The target is Imm6, an immunity protein from Listeria; the sequence used here may be only one domain of it.

Target sequence: MLTDFERISSNGQVALLLVLSEKISSRISDSKNFAIARKGLDDCWEWVEEKKIEADALYWYLENLDDTGILTVMQTEEDDGKLKAWICIADAVVFTIKEAYAFQDDKYLPATIEAVNIDTVEEFDTNFEDIYDLASANKEKIINYFLELQGDQRINKNDLLKNVNNIFG

The starting design is a minibinder of 82 residues: MSAIERRIALEIFKILKELGLDKSDPAYRLLKAIEELVSTGDPEDAEVAREFFEEALRILGDPEAARRALERLREYRRRRRR

The site on the target combines an acidic stretch around D56 and E63, the neighbouring loop that carries L65, and a segment running from Y108 to E114. The binder lays its first helix across this surface, while the following loop and second helix meet the Y108 segment. All structures and binding effects described here are calculated, and none has been measured. Each trial edits the best design so far, called the parent sequence, and is compared with it.

## Trial 1: K23R+E35L

K23R+E35L is predicted to be very harmful. In the parent, the binder's loop residue K23 only grazes the target's K107, while E35 in the second helix rests against the target's A111, close to the like charge of E114. Removing that repulsion looks reasonable, yet the variant has no reliable bound model. Neither edit can be blamed individually, and both are dropped.

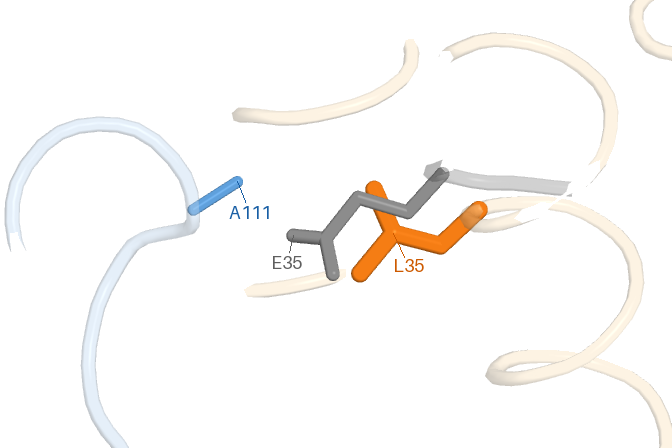
E35L beside the target's A111, with the old side chain in gray, the new one in orange and target residues in blue. In every panel, a dashed line is a polar contact in that particular model; the discussion ignores those that don't recur across predictions.

## Trial 2: A3I

With A3I, the modelled interaction stays about the same. Near the start of the first helix, alanine and isoleucine alike only brush the target's D67, so the extra hydrophobic bulk seems to find nothing to bury. The parent keeps A3.

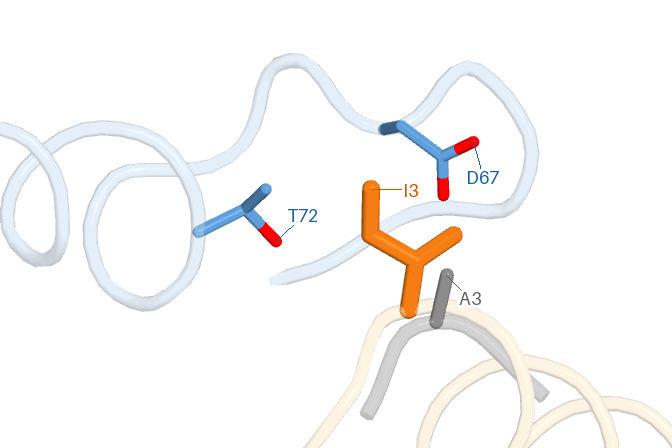
A3I with the target's D67 and T72.

## Trial 3: Y28T

Y28T makes the modelled interaction much weaker. The binder's Y28 extends from the second helix to lie against the target's Y108. Threonine is short and branched, and probably cannot cover the same ring, though the variant's placement is too uncertain to confirm this. Y28 stays.

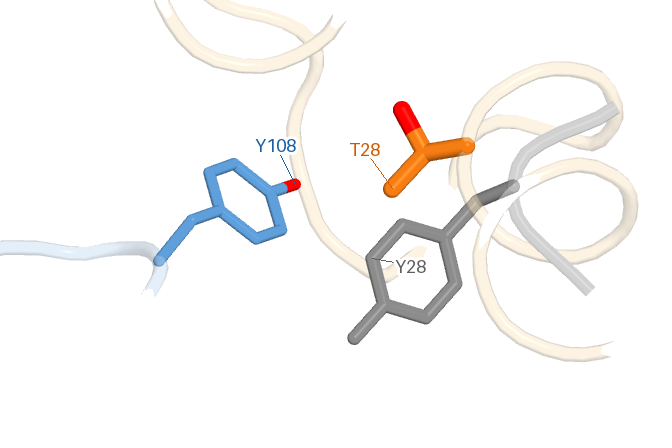
Y28T next to the target's Y108.

## Trial 4: Y28H

Y28H is predicted to be harmful. Histidine keeps the contact with the target's Y108, but offers a smaller, more polar ring. Together with the larger loss for threonine, this suggests that the position benefits from a broad aromatic surface. Tyrosine is retained.

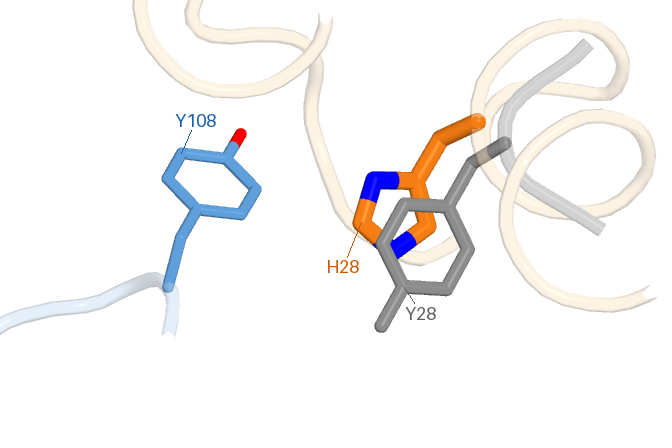
Y28H alongside the target's Y108.

## Trial 5: A9N+F13Y

The modelled interaction gets much stronger with A9N+F13Y. Both positions lie in the first helix. A9 has no stable partner, whereas N9 reaches the target's A111. F13 sits among the target's Y59, Y108, L109 and P110; Y13 gives up Y59, keeps the rest, and both touches and hydrogen-bonds to D56 and Y101.

A tyrosine hydroxyl can donate and accept hydrogen bonds, which suits a pocket with nonpolar walls and a polar end. That is a plausible source of the gain, but the contributions of the two edits are not separated. Both enter the new parent sequence.

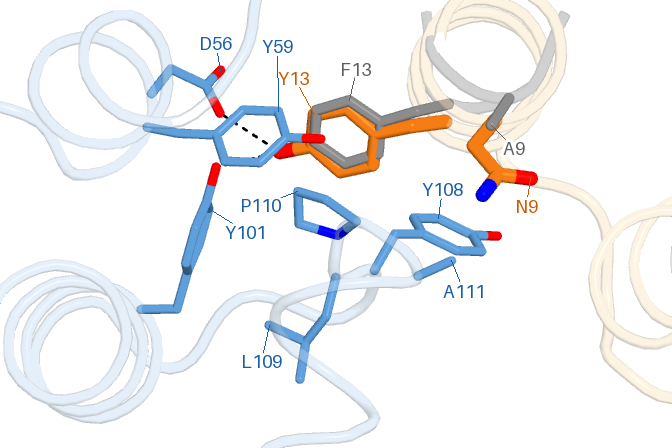
F13Y and A9N among the target's D56, Y59, Y101, Y108, L109, P110 and A111.

## Trial 6: L16I

L16I is predicted to do substantial harm. Either isomer at this first-helix position touches the target's Y108. With isoleucine, however, the binder's G20 loses its backbone hydrogen bond to Y108, K17 loses contact with the same residue, and Y13 no longer rests against the target's Y101. Branching nearer the backbone may disturb the fit around Y108. Leucine remains.

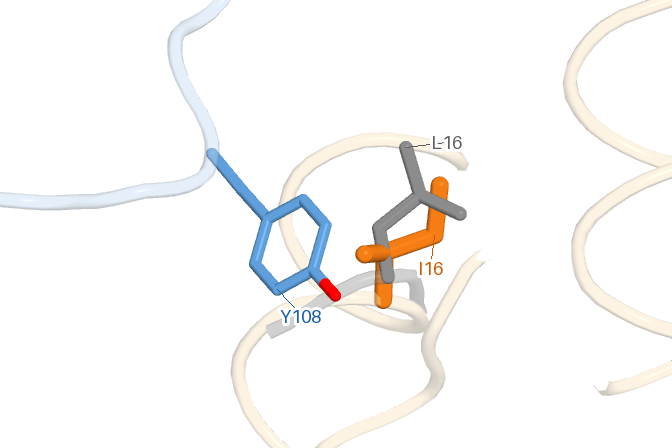
L16I against the target's Y108.

## Trial 7: L10D+E11L

Under L10D+E11L, the modelled interaction weakens sharply. The binder's L10, in the first helix, fits against the target's Y59, N64 and L65, and aspartate keeps only L65. Position 11 skims L65 before and after. A carboxylate is probably a poor occupant of a partly hydrophobic site near acidic residues, although an effect of E11L cannot be excluded. Neither edit is kept.

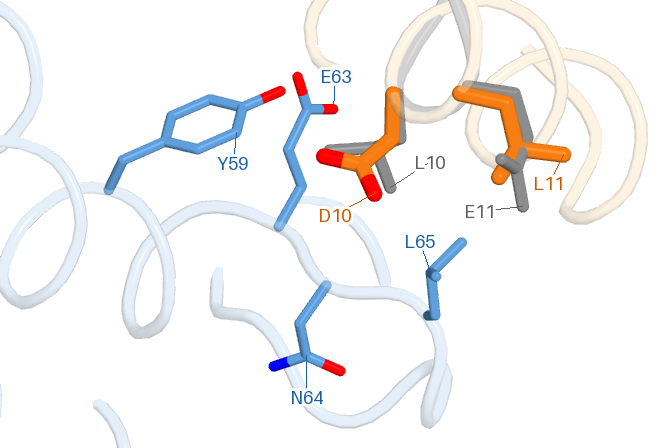
L10D and E11L near the target's Y59, E63, N64 and L65.

## Trial 8: Y13I+G20V

Y13I+G20V is predicted to be strongly harmful. Isoleucine lacks the ring and hydroxyl with which Y13 engages the target's D56 and Y101. In the binder's loop, G20 makes a backbone hydrogen bond to the target's Y108, and valine may resist a conformation that glycine adopts easily. Either could matter, but the variant cannot be placed with confidence. The parent is unchanged.

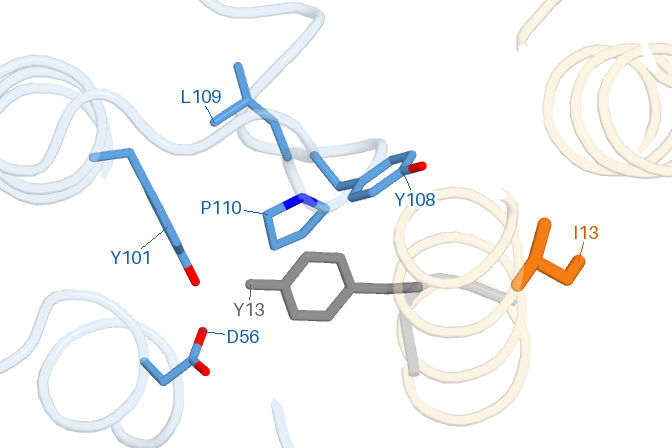
Y13I, with the variant laid onto the parent's pose, among the target's D56, Y101, Y108, L109 and P110.

## Trial 9: L21H

L21H leaves the modelled interaction far weaker. The backbone of the binder's loop residue L21 hydrogen-bonds to the target's Y108; H21 touches Y108 but loses that bond. Other contacts also lapse, including that of the binder's N9 with the target's A111. A polar ring may reposition the loop so that its backbone no longer lines up. The edit is discarded.

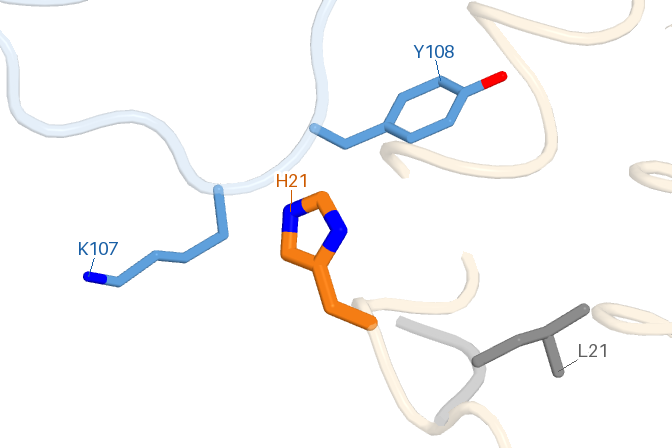
L21H by the target's K107 and Y108.

## Trial 10: K17F+G20E

For K17F+G20E, the prediction is one of considerable harm. K17, late in the first helix, forms a salt bridge with the target's D56 and leans on Y108, whereas phenylalanine hardly reaches either. E20 preserves glycine's backbone bond to Y108. The lost charge pair is a likely cause, but the added glutamate could also be unwelcome on this acidic target. Both edits are set aside.

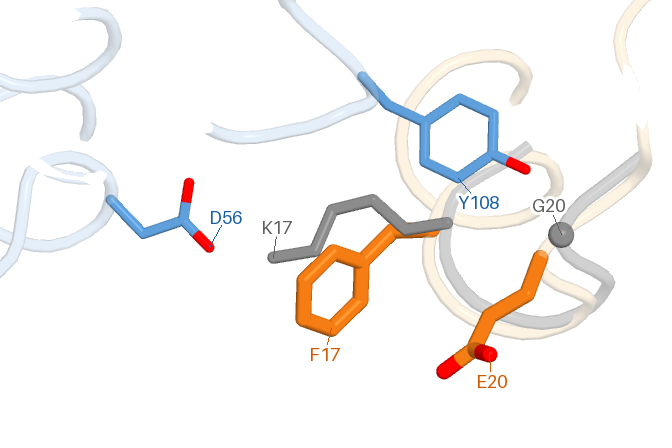
K17F and G20E with the target's D56 and Y108.

## Trial 11: R7K

The modelled interaction gets weaker with R7K. Both side chains run from the first helix along the target's L65, and the positive charge is conserved. The binder's Y13 loses its packing against the target's Y101, but the local contacts do not explain the decline. Arginine's longer reach and flat guanidinium group may suit this loop better, and R7 stays.

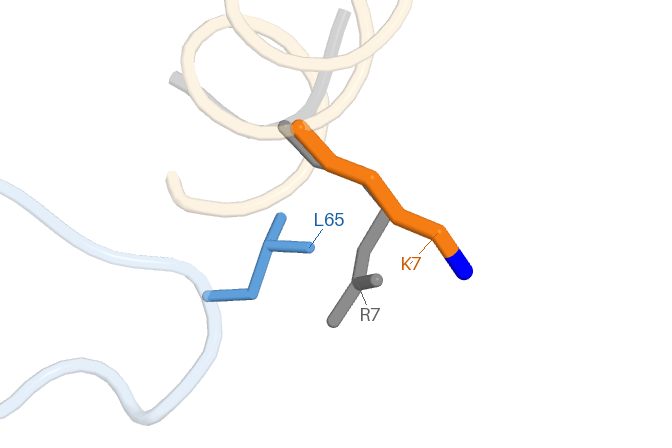
R7K beside the target's L65.

## Trial 12: R6Y+R7I

R6Y+R7I is predicted to be markedly harmful. R6, in the first helix, forms a salt bridge with the target's E63. Y6 still touches E63 and adds hydrogen bonds to D67 and the backbone of N64, while I7 keeps the contact with L65. The new bonds apparently do not compensate for removing two positive charges beside an acidic loop. The parent keeps both arginines.

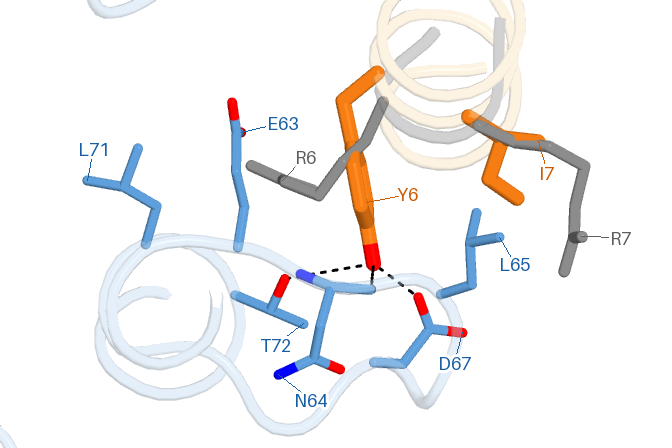
R6Y and R7I facing the target's E63, N64, L65, D67, L71 and T72.

## Trial 13: L21M

L21M is predicted to be harmless, though it brings no clear gain. Unlike histidine, flexible and nonpolar methionine preserves the loop's backbone hydrogen bond to the target's Y108. The binder's Y13 and K17 lose their packing against the target's Y101 and Y108, respectively, so those losses alone probably do not explain the declines in other trials. The parent retains L21.

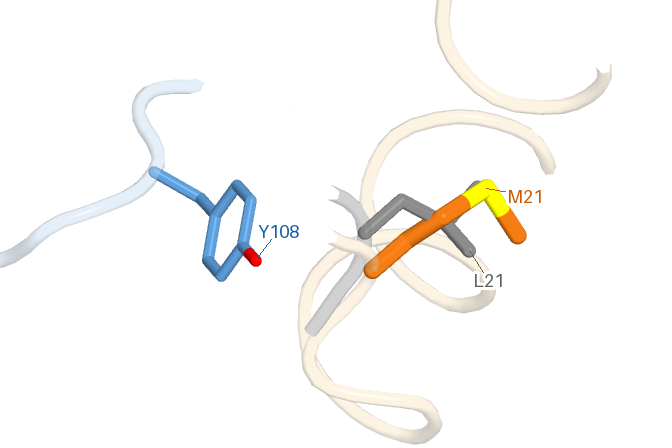
L21M near the target's Y108.

## Trial 14: R6N+K14L

With R6N+K14L, the modelled interaction becomes much weaker. N6 loses the salt bridge and scarcely meets the target's E63. Further along the first helix, K14 only grazes the target's L65, whereas L14 settles against both W60 and L65. The binder's M1 and Y13 also gain contacts, with the target's L71 and Y59. As in trial 12, added contacts seem unable to offset lost positive charge, though neither edit is tested alone. Both are dropped.

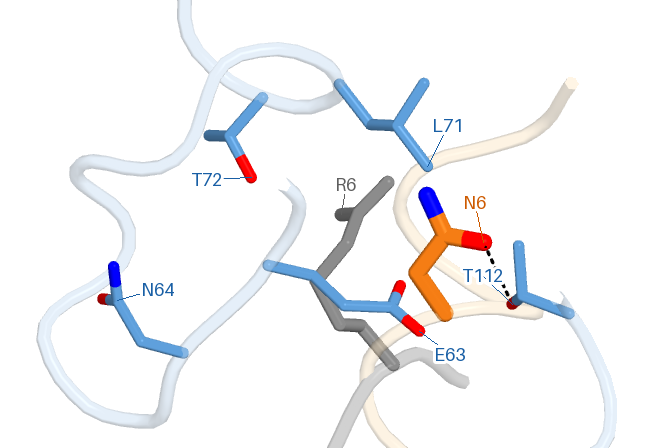
R6N with the target's E63, N64, L71, T72 and T112.

## Trial 15: Y13R+L16F

A large harmful effect is predicted for Y13R+L16F. R13 forms a salt bridge with the target's D56 and hydrogen-bonds to Y101 and the backbone of Y108, but loses tyrosine's packing against D56, Y108 and L109. F16 touches Y108, as leucine does. Arginine may fill the pocket poorly, or phenylalanine may crowd its neighbours. The parent stands.

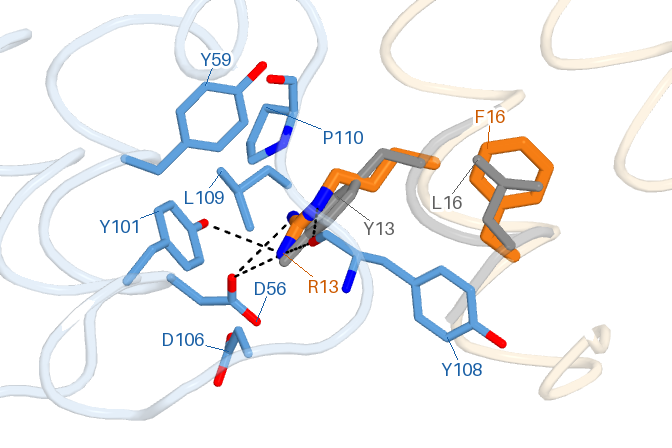
Y13R and L16F amid the target's D56, Y101, Y108, L109 and P110.

## Trial 16: Y13F+K17W

Y13F+K17W greatly weakens the modelled interaction. Together, the edits remove the hydroxyl and the positive charge through which the binder engages the target's D56, and put a bulky ring near Y108. No dependable bound structure emerges, so the loss of these polar partners is only a possible explanation. Neither edit is carried forward.

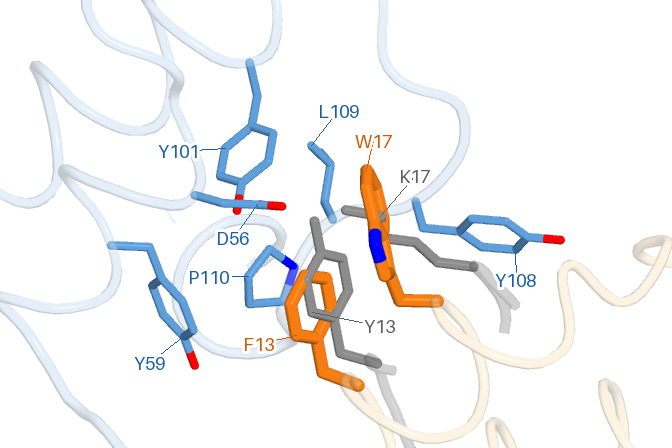
Y13F and K17W near the target's D56, Y59, Y101, Y108, L109 and P110.

## Trial 17: L10V

L10V is predicted to be helpful. Valine keeps leucine's contacts with the target's Y59, N64 and L65 and adds E63, while the binder's E11 and K14 now rest against L65. In exchange, the binder's R6, N9 and K17 lose packing against the target's E63, A111 and Y108, respectively, although R6 and K17 keep their salt bridges. A smaller side chain that remains nonpolar, unlike aspartate, may let the helix sit closer to the L65 loop. The edit is kept.

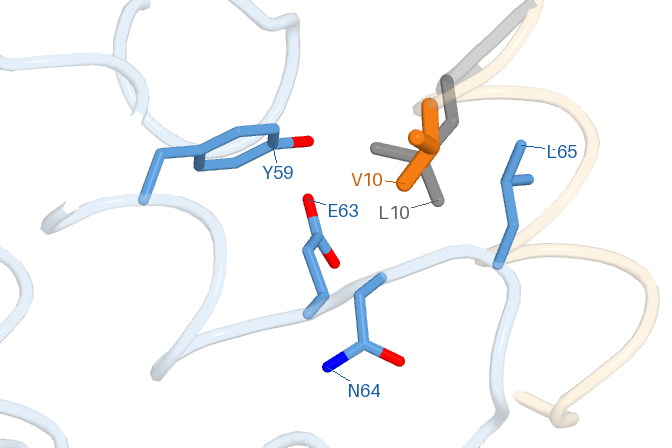
L10V against the target's Y59, E63, N64 and L65.

## The resulting design

The best design overall carries A9N+L10V+F13Y. Its modelled interaction is much stronger than that of the starting design, and its interface is predicted with confidence.

Final sequence: MSAIERRINVEIYKILKELGLDKSDPAYRLLKAIEELVSTGDPEDAEVAREFFEEALRILGDPEAARRALERLREYRRRRRR

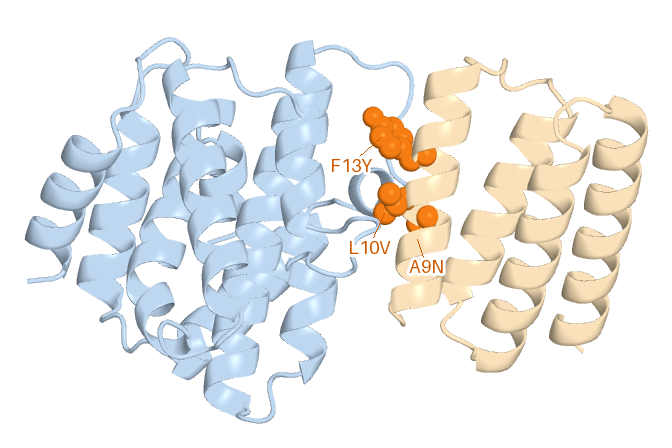
The whole final complex, with the target in pale blue, the binder in pale orange and the side chains that differ from the start as orange spheres.

The predictions favor a first helix with a compact nonpolar residue at position 10, beside the target's Y59 and L65, and a tyrosine at 13 that joins ring packing to hydrogen bonds with the target's D56 and Y101. N9 accompanies that tyrosine, but its own value is unresolved. Positive side chains match the target's acids: in the final model, the binder's R6 pairs with E63, R7 with D67, K17 with D56 and K32 with E114. At position 7, arginine is preferred over lysine.

Around the target's Y108, the predictions favor leucine at binder position 16, a large aromatic ring at 28, and a loop whose backbone at 20 and 21 can hydrogen-bond, with glycine followed by leucine or methionine. They argue against isoleucine at 16, histidine at 21 and smaller side chains at 28. More tentatively, since the evidence comes from paired edits, they also argue against an acid at 10, replacing Y13 or G20, and trading the charges at 6 and 17 for neutral side chains, even when new contacts appear.